# Edits to a nanobody directed at bat uteroglobin

Target, uteroglobin from Microchiroptera: MKLALSLLLVTLALCCSDANAKTCPALQNEARAFLLDIKPLFHSILKTFPAPEPAYHSTMAVKYCVDRMSFSNRHKIYDVVEAIVDKCNE

Starting binder, a nanobody (VHH): QVQLQESGGGLVQPGGSLRLSCAASGSISRIYSPGWYRQAPGKQRELVAAISSQGRTIYADSVKGRFTISRDNAKNTVYLQMNSLKPEDTAVYYCTANIRGEPGEYWGQGTQVTVSS

Backbone model:
Amino acid sequence: MKLALSLLLVTLALCCSDANAKTCPALQNEARAFLLDIKPLFHSILKTFPAPEPAYHSTMAVKYCVDRMSFSNRHKIYDVVEAIVDKCNE
Amino acid sequence: QVQLQESGGGLVQPGGSLRLSCAASGSISRIYSPGWYRQAPGKQRELVAAISSQGRTIYADSVKGRFTISRDNAKNTVYLQMNSLKPEDTAVYYCTANIRGEPGEYWGQGTQVTVSS
């Protein structure tokens, strides 16, 4: 829980520190699917990246842990993500 | 009180079409990550179709090209258009969704779809 949230926040901060770029839409879409979408929808995005099958399984195991959070809490986390992205795109 | 209500099921001949609807009742803002599942007698519940908050869709292989999931955000309604129905599509169809501003994950009570000649 704390580690996953911390990694997400650090990743967003790094994207926002890029002086020449808008916030990465792909990162925002991945964060949305990771936090808010059901597992089959997230799995379908994950499969668009070539990787060994054990990597998909490990990543889906993390998604199962994320989904133990209530949807309300996952949505609150995504609202913070969205606010950070909005701030960086000003 | 928020509830999901399925409608549009029934009896249809092979090759026919049905359109399922799933509406959220009550004062709510948005349905997130809605999907349709089905369960045939003696079988496990399986995903049929889902649509992301961004409009991206996925389908079970057995229904690709025949079924189309869509949503109307203004009505908080999700649709499943089922064309070219086969007897193997006979099942109870369940709508599921997460709803912003409400706790928990919601499931409808199911609507029966029967395809027989």

The site was largely helical. The binder's CDR1 loop lay against target Leu36, Asp37, Ile38 and Phe71, and CDR3 also reached Phe71. CDR2 covered target Pro40, Leu41, Ser44 and Ile45. Numbering is sequential along each chain and follows no antibody scheme. All structures and binding outcomes were computed rather than measured.

1. Changing binder Asn98 to Val was predicted to tighten the hold on the target greatly, and this mutant became the running best. In CDR3, Asn98 had rested against target Phe71. Valine kept that contact and added target Ile38, suggesting that this hydrophobic patch suited a small nonpolar side chain better than an amide.

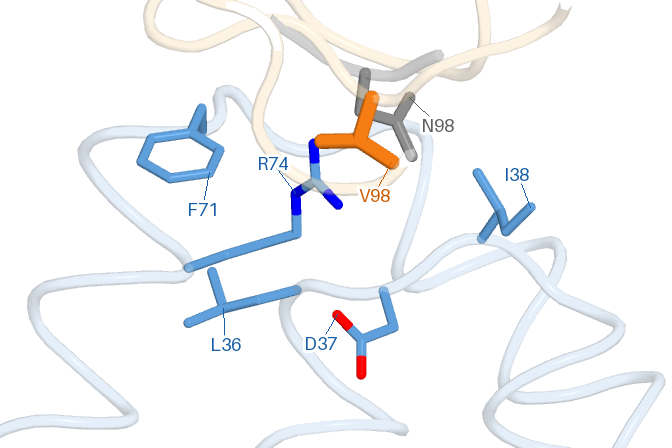
Asn98 to Val, with the old binder laid onto the new pose: old side chain gray, new one orange, and target residues, including Ile38 and Phe71, blue. The close-ups each come from a single predicted structure, whose polar contacts are dashed; the text follows the consensus of the predictions, so the two can differ.

2. For binder Ser53 to Asn with Glu105 to Tyr, the prediction was much looser binding than the running best. Ser53 in CDR2 had only grazed the target, whereas Glu105 in CDR3 had formed a salt bridge with target Lys39. Uncharged tyrosine cannot form that bridge, a possible cause, but the mutant could not be placed reliably.

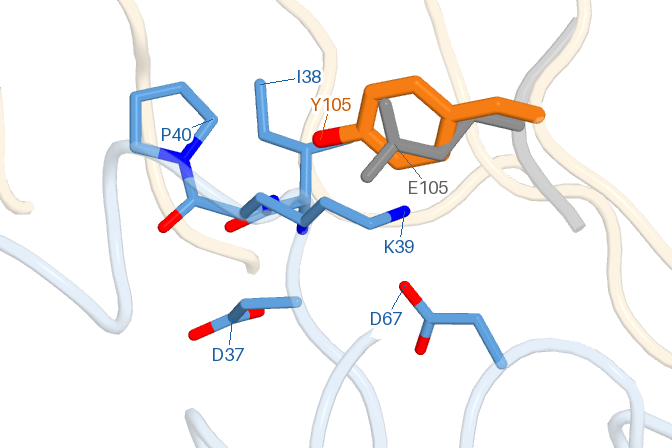
Glu105 to Tyr, laid onto the earlier pose, near target Ile38, Lys39 and Asp67.

3. Relative to the running best, binder Pro34 to Ala with Glu102 to Gly strengthened the modelled interaction, and both edits were kept. Position 34 in CDR1 stayed marginal to target Ile38. In CDR3, Glu102 had skimmed target Phe71 and Arg74, while glycine made a backbone-to-backbone hydrogen bond with Phe71. Its flexibility may have allowed this, although the edits' contributions were not separated.

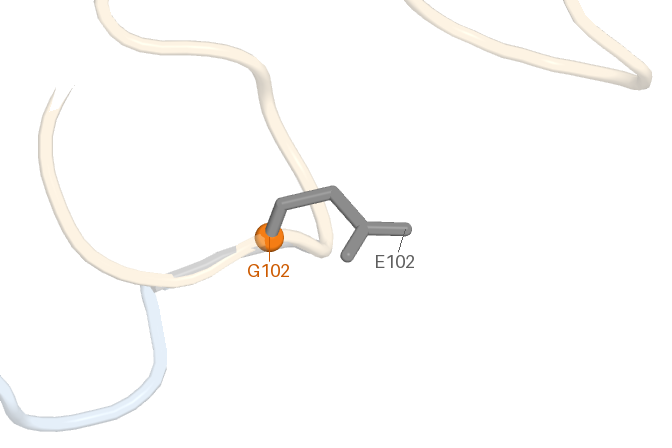
Close-up of Glu102 to Gly.

4. With Gly102 to Arg, the binder was expected to bind less avidly. The backbone hydrogen bond to target Phe71 disappeared, and arginine only brushed target Phe71 and Arg74, as glutamate had. Since neither charge supported the bond, backbone freedom probably mattered more here.

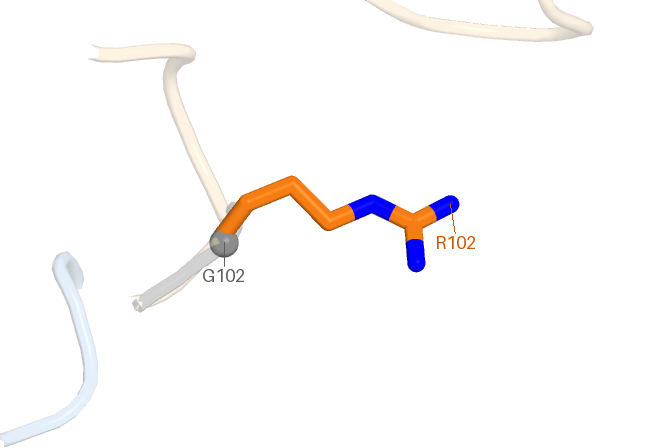
Close-up of Gly102 to Arg.

5. Adopting binder Ser52 to His and Glu105 to Tyr was predicted to weaken the hold sharply. Ser52 in CDR2 had lain against target Leu41, and Glu105 had paired with target Lys39. No dependable pose emerged, so crowding by histidine and loss of the charge pair remained only possible explanations.

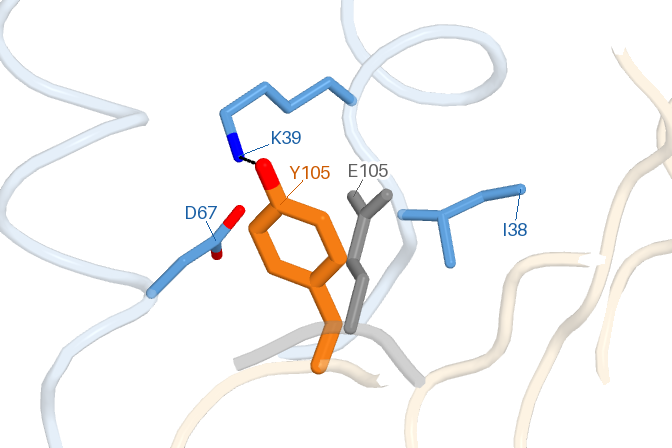
Glu105 to Tyr with target Ile38, Lys39 and Asp67.

6. Binder Ser53 to Gly was computed to be about level with the running best and was not kept. Serine had sat at the fringe of target Arg32 and Asp37. Glycine made a backbone hydrogen bond to that aspartate, but binder framework Tyr37 lost contact with target Pro40, perhaps offsetting it.

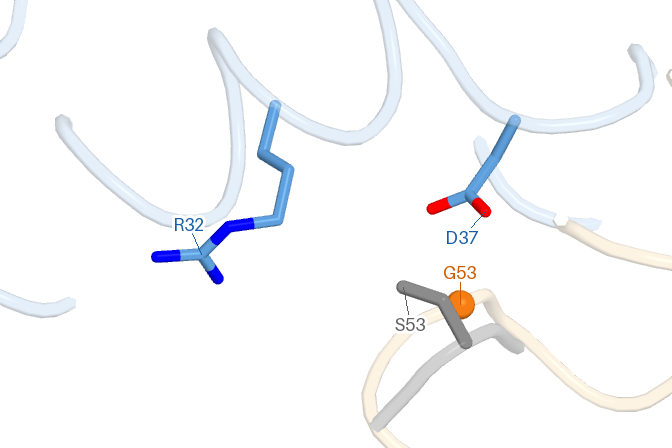
Ser53 to Gly with target Arg32 and Asp37.

7. Against the running best, binder Ala34 to Val with Ile58 to Tyr made the predicted interaction far weaker. Ala34 had scarcely reached target Ile38, while Ile58 in CDR2 had fitted against target Pro40, Leu41 and Ser44. Either larger side chain might have disturbed the fit, but the pose was too uncertain to tell.

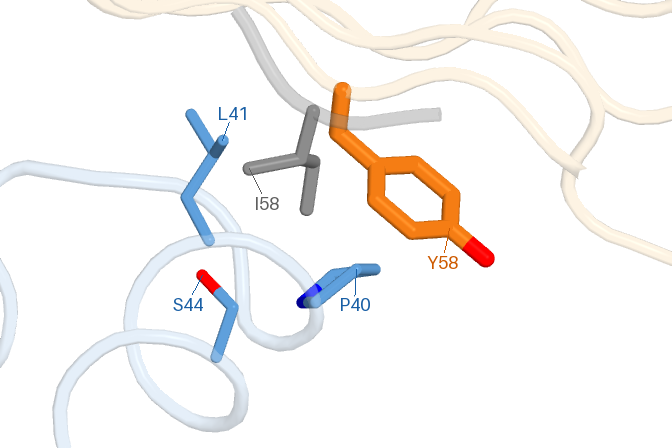
Ile58 to Tyr with target Pro40, Leu41 and Ser44.

8. With Ala50 to Trp, the binder was expected to bind less avidly. This CDR2 position traded target Leu41 for Ile38, and the pose shifted. CDR3 gained backbone hydrogen bonds, but binder Ser33 lost its hydrogen bonds to target Asp37 and the Ile38 backbone. The bulky ring appeared to push CDR1 off its partners.

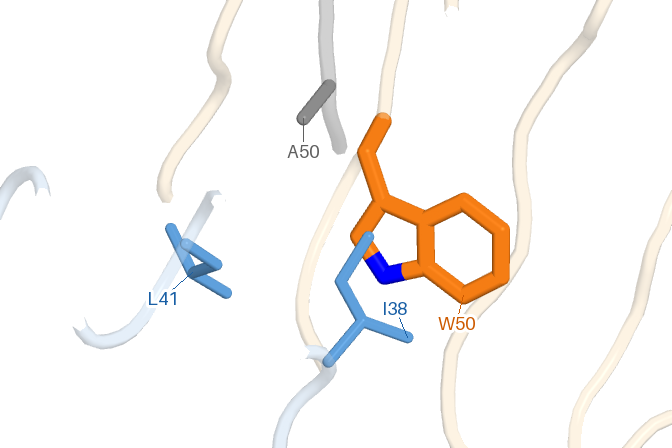
Ala50 to Trp with target Ile38 and Leu41.

9. Introducing binder Ala50 to Val and Gly104 to Asp was predicted to loosen the hold greatly. Valine added target Ile38 and Pro40 to its Leu41 contact. In CDR3, Asp104 kept the backbone bond to target Asp67 and gained a salt bridge with target Lys39, but brought a like charge near Asp67. Binder Arg56 lost its hydrogen bonds to the target. Repulsion or displacement of CDR2 may have outweighed the gains.

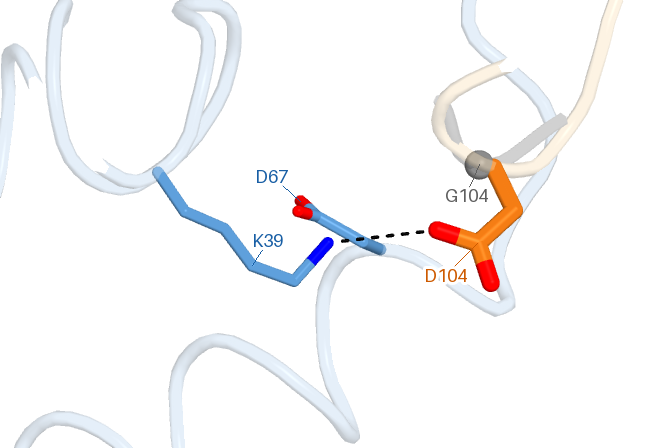
Gly104 to Asp with target Lys39 and Asp67.

10. For binder Tyr32 to Ile with Val98 to Tyr, computed binding fell far below the running best. Position 32 in CDR1 kept target Phe71 but lost Leu36. Tyr98 spread across the site and hydrogen-bonded to target Asp67, yet left Phe71, while binder Glu105 lost its hydrogen bond to the target Lys39 backbone. Either edit could have been responsible.

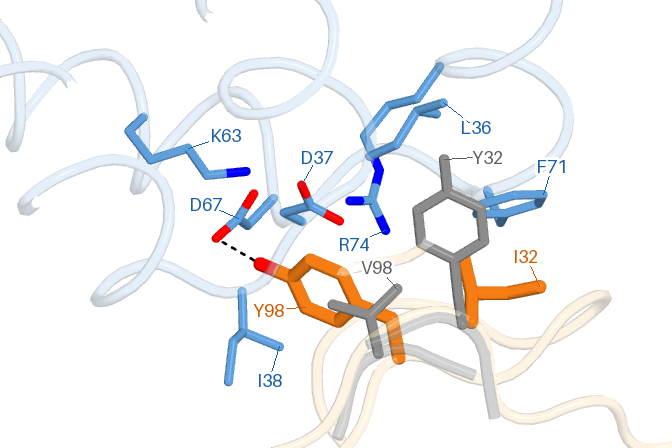
Val98 to Tyr and Tyr32 to Ile with target residues including Leu36, Ile38, Asp67 and Phe71.

11. Relative to the running best, binder Ala34 to Met weakened the modelled interaction. Both side chains made only glancing contact with target Ile38, so the contacts did not explain the result.

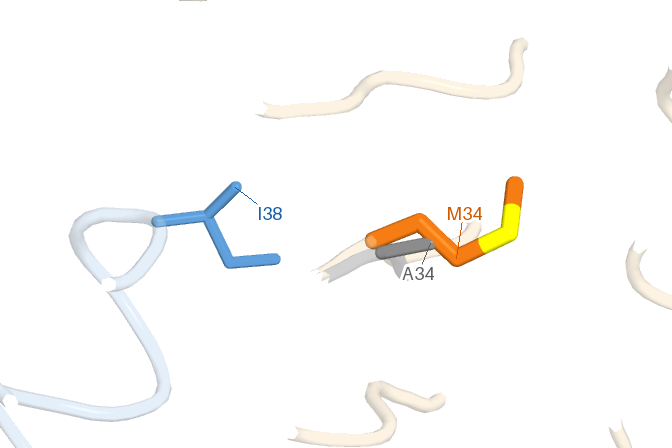
Ala34 to Met with target Ile38.

12. With Ala50 to Gly, the binder was expected to bind much as before, and alanine was retained. Contact with target Leu41 became faint, and binder Ile58 lost target Ser44. The alanine methyl group apparently contributed little.

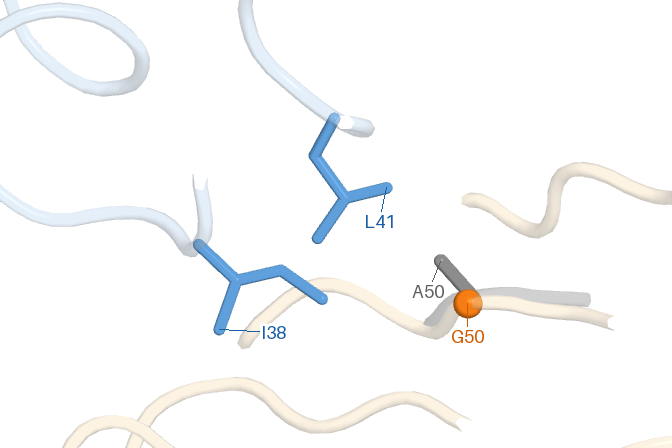
Ala50 to Gly with target Ile38 and Leu41.

13. Changing binder Ile58 to Val and Val98 to Ala was predicted to leave the hold about equally tight, and neither edit was kept. Position 58 retained target Ser44 but lost Pro40 and Leu41, and position 98 retained target Phe71 but lost Ile38. Binder Ala50 picked up target Pro40, perhaps compensating in part.

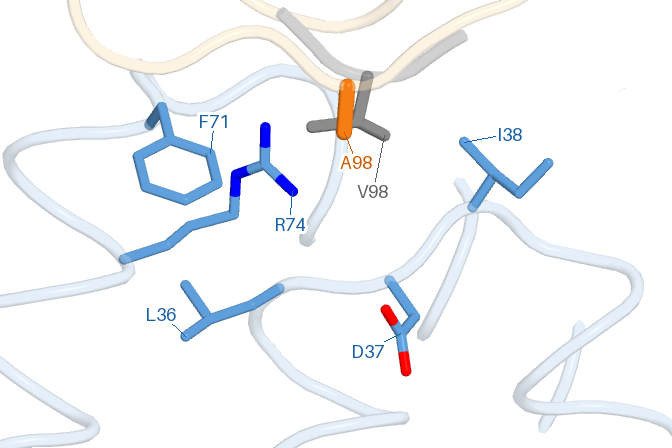
Val98 to Ala with target residues including Ile38 and Phe71.

14. Binder Val98 to Ala with Gly101 to Asn was computed to be on par with the running best, which stood. Ala98 lost target Phe71 and merely grazed Leu36 and Ile38, while CDR3 position 101 lost its faint contact with Phe71. The tolerance of alanine suggested that valine's earlier gain owed more to removing the amide than to added packing.

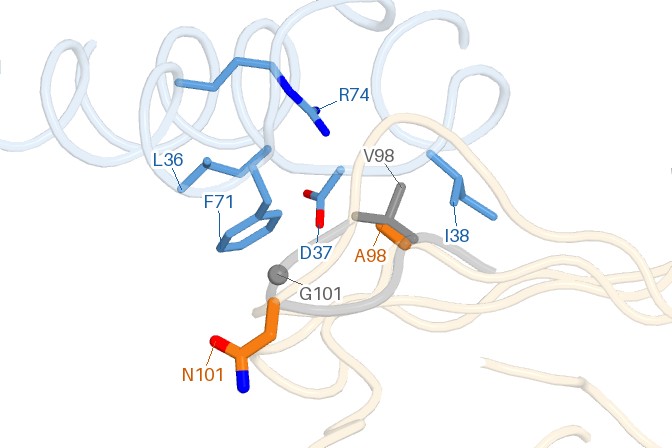
Val98 to Ala and Gly101 to Asn with target residues including Leu36, Ile38 and Phe71.

15. Compared with the running best, binder Pro103 to Ala with Glu105 to Asp made the predicted interaction stronger, and both edits were carried forward. CDR3 position 103 remained at the edge of target Asp67 to Ser70. Asp105 kept the salt bridge with target Lys39 and stayed near Asp67, but shed glutamate's packing and its hydrogen bond to the Lys39 backbone. These contacts did not account for the gain.

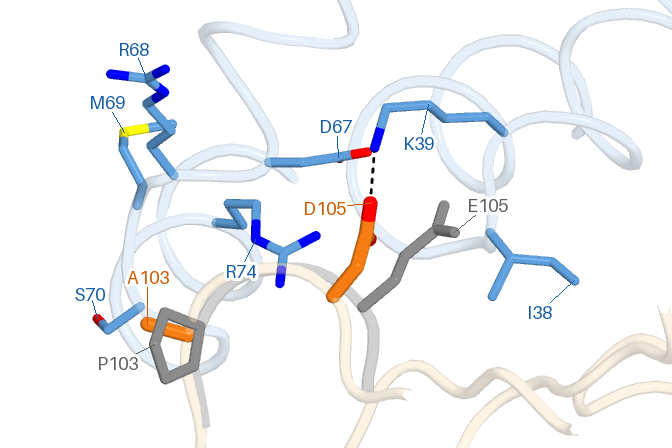
Glu105 to Asp and Pro103 to Ala with target residues including Lys39 and Asp67 to Ser70.

16. With Arg56 to Leu and Val98 to Trp, the binder was expected to bind far less avidly. Arg56 in CDR2 had hydrogen-bonded to target Ser44 and the Leu41 backbone, which a leucine side chain cannot do. Tryptophan may have overfilled valine's place beside target Ile38 and Phe71, though there was no reliable pose to confirm either cause.

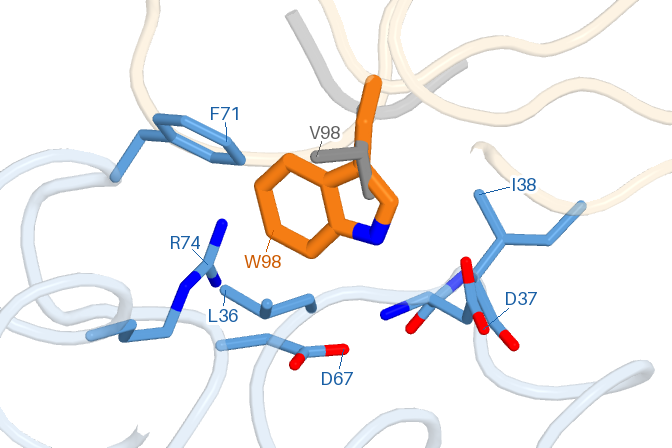
Val98 to Trp with target residues including Ile38 and Phe71.

17. Adopting binder Ser53 to Ala and Arg56 to Asn was predicted to leave the hold about the same, and the running best stood. Ala53 made no lasting contact, and Asn56 gave up arginine's hydrogen bonds and its contact with target Ile45. Binder Tyr32 gained a hydrogen bond to target Arg32. The arginine contacts therefore seemed replaceable.

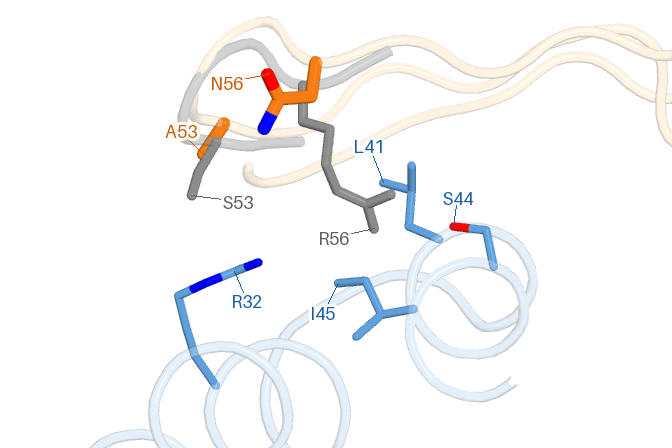
Arg56 to Asn and Ser53 to Ala with target Arg32, Leu41, Ser44 and Ile45.

18. For binder Gly35 to Met with Ser52 to Thr, the prediction was much looser binding than the running best. Met35 in CDR1 settled against target Ile38, which glycine had hardly reached, and Thr52 added target Ile45 to Leu41. However, binder Ser33 lost its bond to the target Ile38 backbone, and framework Leu47 lost target Pro40. Added bulk at either position may have unseated these neighbours.

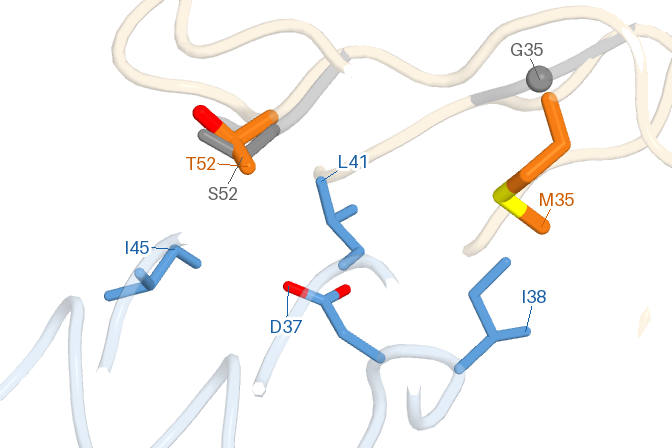
Ser52 to Thr and Gly35 to Met, with the old binder laid onto the new pose, beside target Asp37, Ile38, Leu41 and Ile45.

The overall best design was mutant 15: QVQLQESGGGLVQPGGSLRLSCAASGSISRIYSAGWYRQAPGKQRELVAAISSQGRTIYADSVKGRFTISRDNAKNTVYLQMNSLKPEDTAVYYCTAVIRGGAGDYWGQGTQVTVSS

It carried Pro34 to Ala, Asn98 to Val, Glu102 to Gly, Pro103 to Ala and Glu105 to Asp. Its predicted binding was far better than that of the starting binder, and its interface was modelled with moderate confidence.

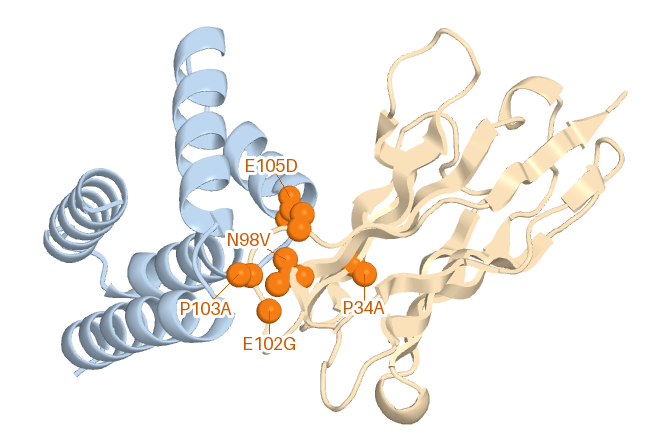
The final complex, with the target pale blue, the binder pale orange and side chains that differ from the start as orange spheres.

The predictions favored a small nonpolar residue at binder position 98, facing target Ile38 and Phe71. They also favored glycine at binder 102 and 104, whose backbones bonded to target Phe71 and Asp67, and an acidic residue at binder 105 opposite target Lys39. In the best design, binder Tyr32 covered target Leu36 and Phe71, and binder Ser33 hydrogen-bonded to target Asp37 and Ile38. Binder Tyr37, Leu47, Ala50, Ser52 and Ile58 enclosed target Pro40 and Leu41, while binder positions 53, 56 and 58 tolerated some smaller residues.

The predictions chiefly disfavored added bulk. Single edits showed this at binder positions 34, 50 and 102, and paired edits suggested it at 35, 52, 58 and 98. Paired edits also counted against removing the charge at binder 105 or adding an acid at 104, near target Asp67. Extra contacts generally brought no predicted benefit when neighbouring ones were lost.